User: My target is a lipid/polyisoprenoid-binding YceI-like domain-containing protein from Xanthomonadaceae, and my starting design is an 88-residue minibinder.

Target: MLAPAGFWLSALAAAPALADDDRALVLDTTRSDIGFHLRTRWGQQLDGRFDDWRGEIAVLPDGRHQVRLTLPTGGVEIVGSRSYTRITRGAGFFDVERHPEVRFVSDPYPPELVRDGGELTGVLSIRGIAQRETFRIAPAACARPAVDCDVVGQGDVRRSRYAMDRWGYALSDQVRFTLRIRAVDRP

Starting design: EEIFSSDDGDVTVTFDGNDVVIDLGDKEIEFSSDKEVEIINNSDGVVELELYKDGKVVIFVEVLLNEGKVYVFYFDEDDDVLVEVTVN

Computed backbone of the complex, before any changes:
């Protein structure tokens, strides 16, 4: 009676050993910023942002870290432009009605990466299409990045890799994602 | 009636309620909207307009006054967009 069904479901994803509270940092959306920019074919920069997102950095059993980000697309906007906001939410771009979230899951990485800077590679999912992408993390300005100072990174992705390239006549294929990240303070 | 001009005055955008006229010097482009044309942005020599049909935005126009270029974004019911570029 107790043994059957629900026992095998999501419980494996929430194994107690992974719930070590010293092993995870929840990202602070109120002190963090995730955005992007691209250019029109005539050189105008369009600045996008995600106003609702969540993320965490897990500490793995071998001591490496892994970041997971979830960015709801219904909150994407182009700053100062409702017309370009309509375009980026539409079927030719993020397609928010069919694809409600952008997701990123990094490969495991050494914790020194966010202090020393370097390349962070992982799987970016947009429009239900998963691609490997590499982001560059800047060297930290302090001894405890994400806690005492920002973790700053950026990465260039091509819209065509995610079937977002209907606008190629007017908008660049390259999109630069930017991030400035703080963790929730756990004094 | 509002008028927006390039720095040298050679390119203008004029709108009057539901109608807009873009004068590029050698060419003139006219649009009509089912609803009053809405100016979305008019800074840095760029004028952005939205035009309506049946209560929906069907055209977004980007005018580069100092370059004499017009980009027209046409929306359809499947959210497919066709861009048309006009230059003087």
């Amino acid at each position: 009676m107790l043994a059957p069904a629900g026992f095998w479901l999501s419980a494996l994803a929430a194994a107690p050993a992974l719930a070590d509270d010293d092993r995870a940092l929840v990202l602070d959306t109120t002190r963090s910023d995730i955005g992007f920019h691209l250019r029109t074919r005539w050189g105008q920069q369009l600045d996008g942002r995600f106003d609702d997102w969540r993320g965490e950095i897990a500490v793995l059993p071998d001591g490496r870290h892994q970041v997971r980000l979830t960015l709801p697309t219904g909150g994407v906007e182009i700053v100062g432009s409702r017309s370009y906001t309509r375009i980026t939410r539409g079927a030719g771009f993020f397609d928010v009605e069919r694809h409600p979230e952008v997701r990123f899951v990094s490969d495991p990485y050494p914790p020194e990466l966010v202090r020393d800077g370097g390349e962070l590679t992982g799987v970016l999912s947009i429009r239900g299409i998963a691609q490997r992408e590499t982001f560059r993390i800047a060297p930290a300005a302090c001894a405890r990045p994400a806690v005492d100072c920002d973790v700053v990174g950026q990465g260039d992705v091509r819209r065509s890799r995610y079937a977002m390239d209907r606008w190629g006549y007017a908008l660049s294929d390259q999109v630069r994602f930017t991030l400035r990240i703080r963790a929730v303070d756990r004094p | 009636e509002e008028i927006f001009s390039s720095d040298d005055g050679d390119v203008t955008v004029t709108f009057d309620g539901n109608d807009v006229v873009i004068d590029l010097g050698d060419k003139e482009i006219e649009f009509s909207s089912d609803k009053e044309v809405e100016i979305i942005n008019n800074s840095d020599g760029v004028v952005e307009l939205e035009l309506y049909k049946d209560g929906k935005v069907v055209i977004f126009v980007e005018v580069l006054l100092n370059e004499g270029k017009v980009y027209v974004f046409y929306f359809d019911e499947d959210d497919d967009v066709l861009v048309e570029v006009t230059v003087n």

How does the binder sit?

Reply: The structures and binding effects described here are all computed predictions, not measurements. The binder lays its strands against a target helix and nearby loops. At the helix, binder Phe60 rests on Ser83 and Tyr84, while binder Glu38 and Glu50 form salt bridges with Arg82. Binder Glu62, Leu64, Tyr71 and Phe73 surround target Trp42, and binder Phe73, Phe75 and Val81 meet target Trp167. Each trial is compared with the reference, the best design so far.

User: Binder Glu62 also hydrogen-bonds to target Tyr84, and binder Val81 touches only target Trp167. What happens to binding in the E62L, V81W variant?

Reply: It likely goes down, so the start remains the reference. No reliable pose emerges. Tryptophan may be too bulky beside target Trp167, but the two edits cannot be separated.

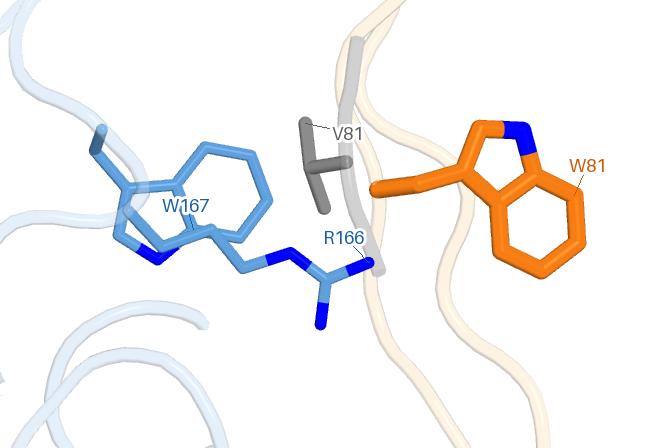
V81W near target Arg166 and Trp167, with the old side chain gray, the new one orange and target residues blue. In every panel, a dashed line is a polar contact in that particular model; the description keeps to bonds found in a majority of the models.

User: Can you tell me whether E62V, changing that same contact with target Trp42 and Tyr84, damages the interface?

Reply: No, it likely benefits binding, and this becomes the reference. Valine loses the hydrogen bond but still meets Trp42. Elsewhere, binder Tyr52 gains a hydrogen bond to target Arg82, and binder Asp79 a salt bridge with target Arg86. A small nonpolar group probably suits the tryptophan ring better than a charge does.

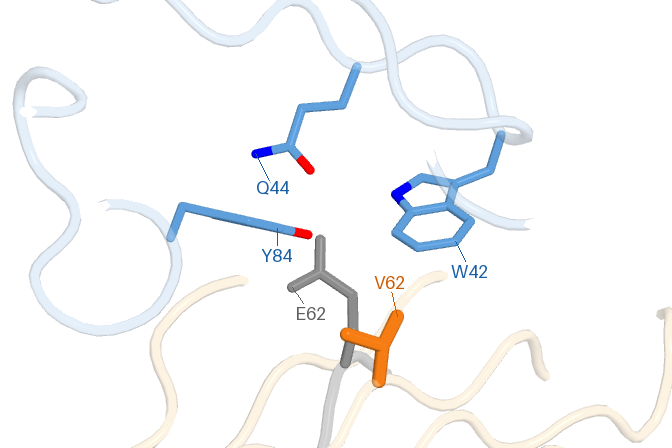
E62V beside target Trp42, Gln44 and Tyr84.

User: Binder Leu64 contacts target Trp42, and binder Phe73 now rests on target Ile87. Up, down or flat: how do L64Q and F73N affect binding?

Reply: Sharply down, as predicted. Neither new residue holds a lasting contact, and the binder sits differently. The polar amides probably cannot replace the lost hydrophobic surface.

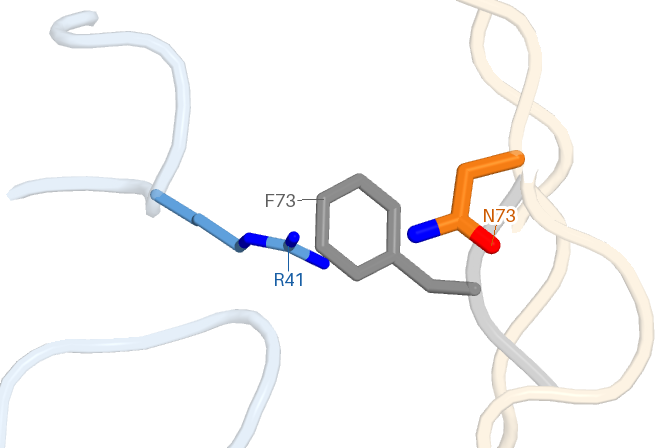
F73N near target Arg41, with the reference binder overlaid on the variant's pose.

User: Binder Val81 lies against target Ile87 and Trp167. What happens with V81I?

Reply: Binding likely stays put, so valine stays. Isoleucine keeps both contacts and adds a backbone hydrogen bond to target Arg166. An extra carbon seems to fit without offering much.

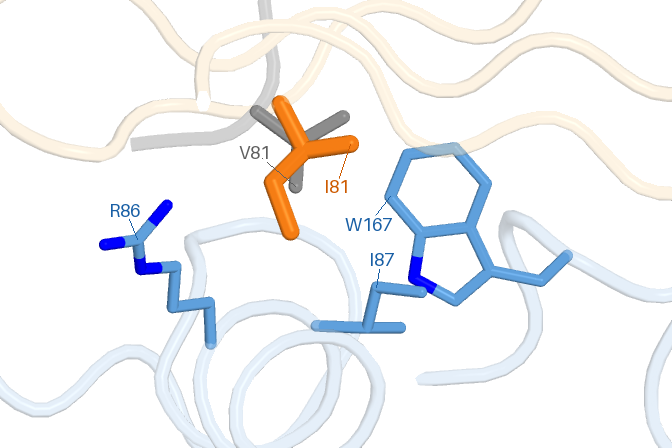
V81I among target Arg86, Ile87 and Trp167.

User: Binder Lys56 has no stable target contact, while binder Phe60 covers target Ser83, Tyr84 and Ile87. Do K56E and F60L damage the interface?

Reply: No, they likely benefit binding, and both enter the reference. Binder Glu56 has no partner either, and Leu60 keeps target Ser83 and Tyr84. Binder Ile40, Asn41 and Glu48 gain contacts with target Tyr84, Gln44 and Trp42, respectively. Contacts with target Arg41 disappear, including a salt bridge but also a close approach by the like-charged binder Lys69. The smaller leucine may let the sheet settle differently, though neither edit can take sole credit.

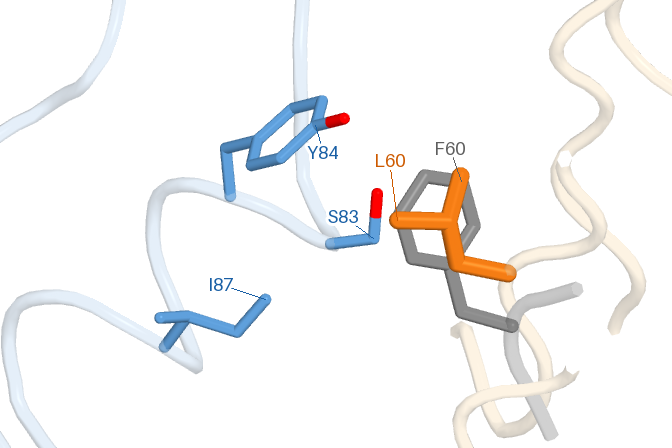
F60L against target Ser83, Tyr84 and Ile87.

User: Binder Leu60 meets target Ser83 and Tyr84, and binder Val62 meets target Trp42. Up, down or flat for L60M with V62K?

Reply: Down by a wide predicted margin, with no dependable pose. Lysine returns a charge to the Trp42 patch, a plausible cause, although methionine may contribute.

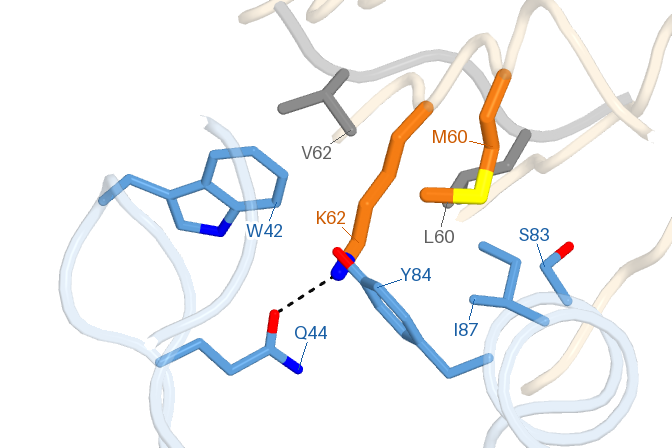
L60M and V62K with target Trp42, Gln44, Ser83, Tyr84 and Ile87.

User: In this reference, binder Phe73 touches target Trp42, Trp167, Tyr169 and Ala170. What happens with F73Y?

Reply: Binding likely falls steeply. Tyrosine retains only Trp42. Binder Val81 also loses target Trp167, though binder Leu82 reaches target Tyr169. The added hydroxyl probably fits poorly in this largely nonpolar space.

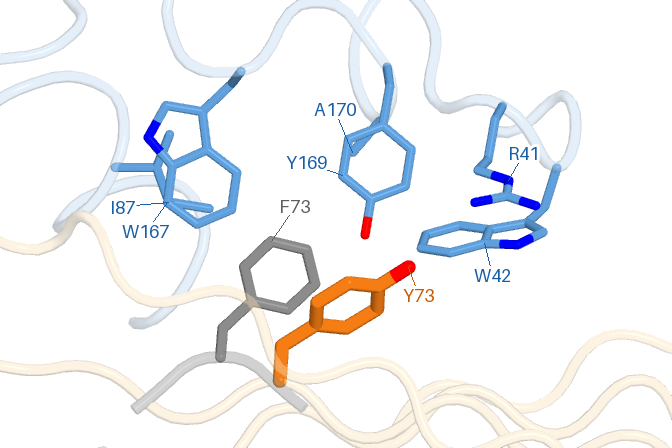
F73Y amid target residues including Trp42, Trp167, Tyr169 and Ala170.

User: Binder Asp76 makes a backbone hydrogen bond to target Arg86, and binder Val81 leans on target Trp167. Do D76P and V81A harm the interface?

Reply: Yes, binding likely suffers badly. The hydrogen bond disappears and alanine only grazes Trp167. The pose shifts, bringing binder Lys69 back near target Arg41. Proline lacks an amide hydrogen and constrains the backbone, while alanine offers less surface, so either could be responsible.

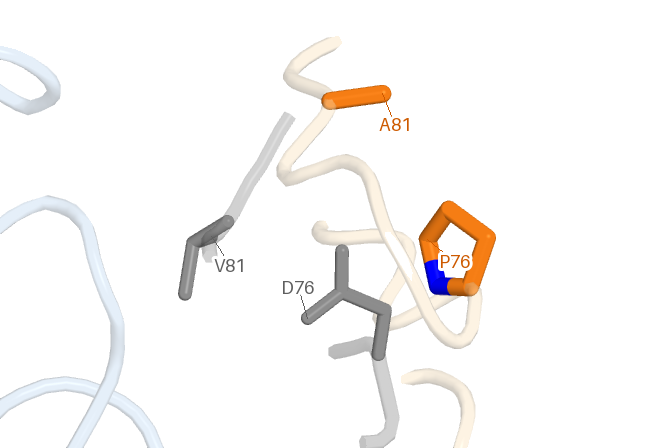
V81A and D76P, with the reference binder overlaid on the variant's pose.

User: Binder Glu50 hydrogen-bonds to target Ser81 and Ser83 and to the backbone of Arg82 and Ser83. Binder Val81 still meets target Trp167. Up, down or flat for E50I with V81G?

Reply: Far down, the prediction says, with no convincing placement. Isoleucine cannot reproduce those bonds at the start of the helix, and glycine has no side chain to pack. Both losses may matter.

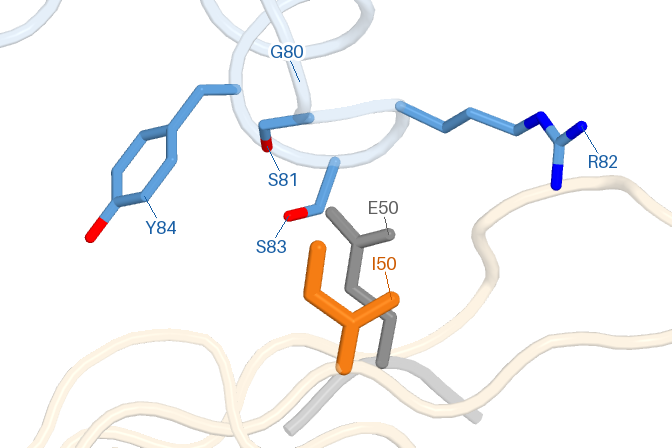
E50I near target Gly80 through Tyr84, with the variant overlaid on the reference pose.

User: Binder Phe15 and Val72 make no consistent target contact. What happens with F15V and V72I?

Reply: Binding likely stays about the same, and the reference stands. Neither replacement engages the target. Other contacts trade places, perhaps evenly: binder Asp80, for example, takes over from Val81 on target Trp167.

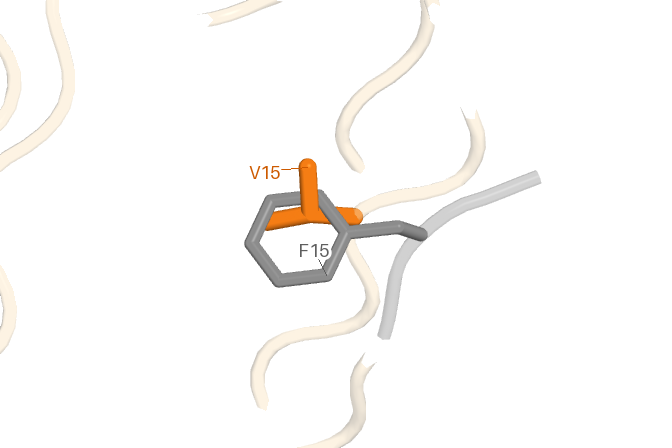
F15V, with no target residue near enough to draw.

User: Binder Val46 sits against target Trp42. Does V46F damage the interface?

Reply: Yes, binding likely suffers greatly. Phenylalanine reaches target Trp42 and Gln44, but binder Ile40, Asn41 and Glu48 lose their earlier contacts. The larger ring probably displaces its neighbors, and the contacts gained elsewhere seem not to compensate.

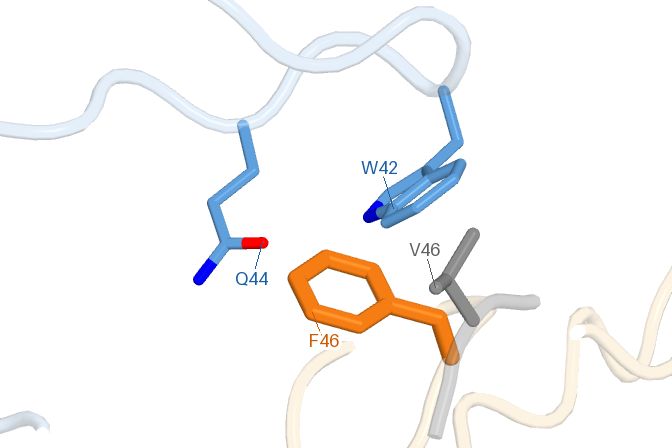
V46F beside target Trp42 and Gln44.

User: Binder Val46 and Val62 both touch target Trp42. Up, down or flat for V46T with V62Y?

Reply: Down, with a large expected loss and no trustworthy pose. Threonine adds polarity and tyrosine adds bulk where compact nonpolar groups seem preferred, but their effects are not isolated.

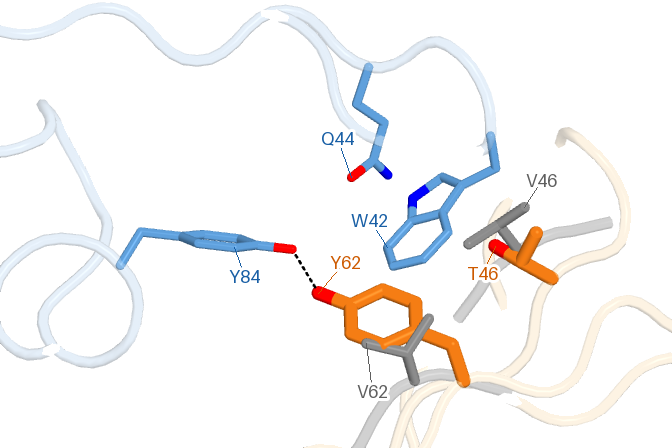
V62Y and V46T near target Trp42, Gln44 and Tyr84.

User: Binder Val83 only brushes target Trp167. What happens with V83F?

Reply: Binding likely drops a long way. Phenylalanine finds no lasting partner, while binder Asp79 gains packing against target Arg86. These contacts do not explain so large a loss.

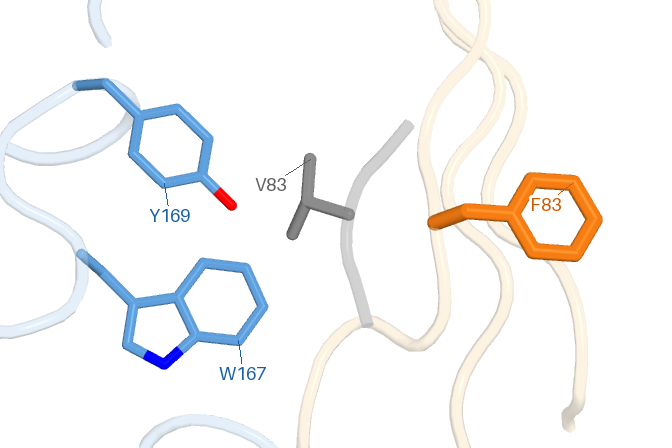
V83F near target Trp167 and Tyr169.

User: Binder Asp79 forms a salt bridge with target Arg86, and binder Leu82 has no regular target contact. Do D79G and L82F damage the interface?

Reply: No, they likely benefit binding, and both join the reference. Glycine hardly reaches Arg86, and phenylalanine stays off the target. The contacts do not account for the gain. Glycine might ease a turn, or phenylalanine might stabilize the binder's sheet.

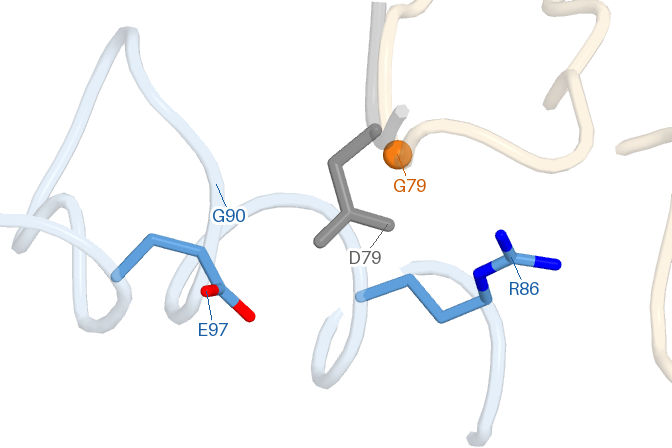
D79G with target Arg86, Gly90 and Glu97.

User: Binder Glu56 lacks a target partner, and binder Leu60 rests on target Ser83 and Tyr84. Up, down or flat for E56I with L60A?

Reply: Steeply down in the prediction, leaving the pose uncertain. Alanine is probably too short to fill the space against the helix, though losing the charge at position 56 could also matter.

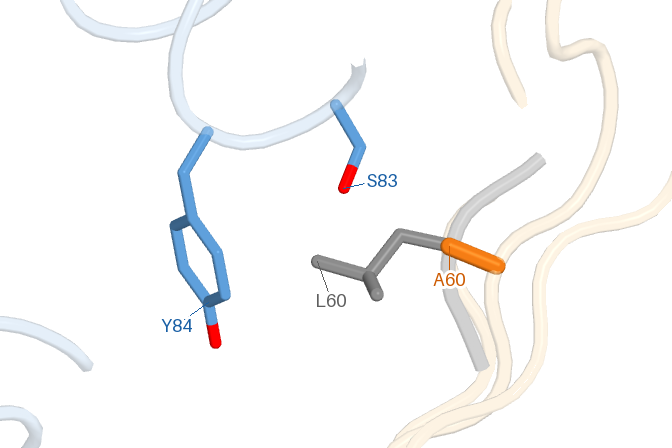
L60A beside target Ser83 and Tyr84, with the variant overlaid on the reference pose.

User: Binder Val57 contacts target Arg82, Ser83 and Arg86, with a backbone hydrogen bond to Arg86. What happens when V57A accompanies L60T, at that same leucine on target Ser83 and Tyr84?

Reply: Binding likely falls heavily, and no clear pose forms. Both edits remove nonpolar surface facing the helix, which may explain the loss without singling out either.

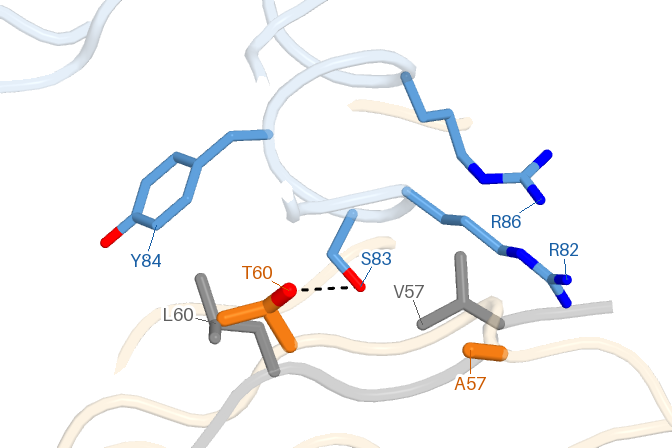
V57A and L60T along target Arg82, Ser83, Tyr84 and Arg86.

User: Binder Phe73 now spans target Trp42 and Trp167. Does F73I damage the interface?

Reply: Yes, binding likely suffers severely. Isoleucine keeps only Trp167, and binder Val81 loses a backbone hydrogen bond to target Arg166. Together with F73Y, this suggests that bridging both tryptophans takes a ring with no added polar group.

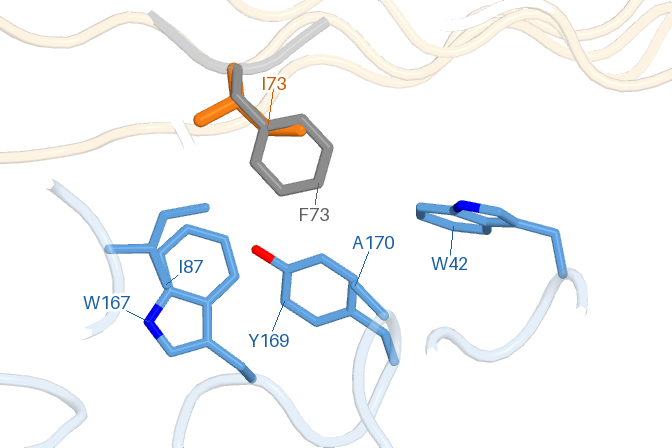
F73I among target Trp42, Ile87, Trp167, Tyr169 and Ala170.

User: Which design ranks best overall?

Reply: The one carrying K56E, F60L, E62V, D79G and L82F. It is predicted to bind far better than the start, with a confidently modelled interface.

Final design: EEIFSSDDGDVTVTFDGNDVVIDLGDKEIEFSSDKEVEIINNSDGVVELELYKDGEVVILVVVLLNEGKVYVFYFDEDGDVFVEVTVN

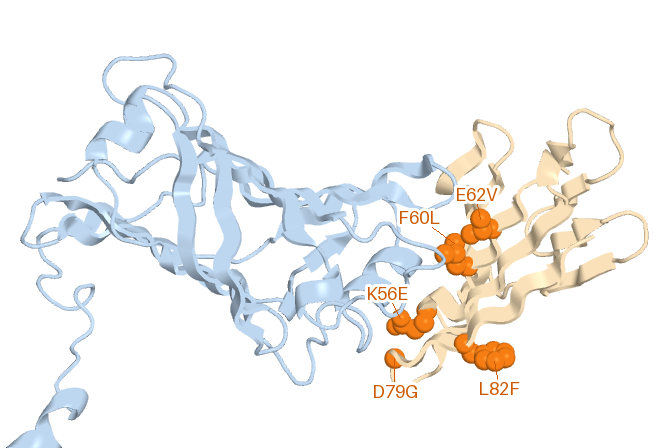
The whole final complex, with the target pale blue, the binder pale orange and side chains that differ from the start as orange spheres.

User: What does this target want from a binder?

Reply: The predictions favor a closely fitted hydrophobic face. Target Trp42 takes compact valines at binder positions 46 and 62, supported by Leu64 and Tyr71. Binder Phe73 links that patch to target Trp167, where valine or isoleucine suits binder position 81 and valine is favored over phenylalanine at 83.

Against the target helix, they favor nonpolar packing from binder Val57, Leu60 and Phe75, with hydrogen bonds from binder Glu48 and Glu50 and a backbone bond at Asp76. That advice rests on modelled contacts and paired edits, so it is less certain.

They argue against large rings at binder positions 46 and 83 and against tyrosine or isoleucine at 73. More tentatively, they disfavor charge or bulk at 62, small residues at 60, and either extreme of size at 81.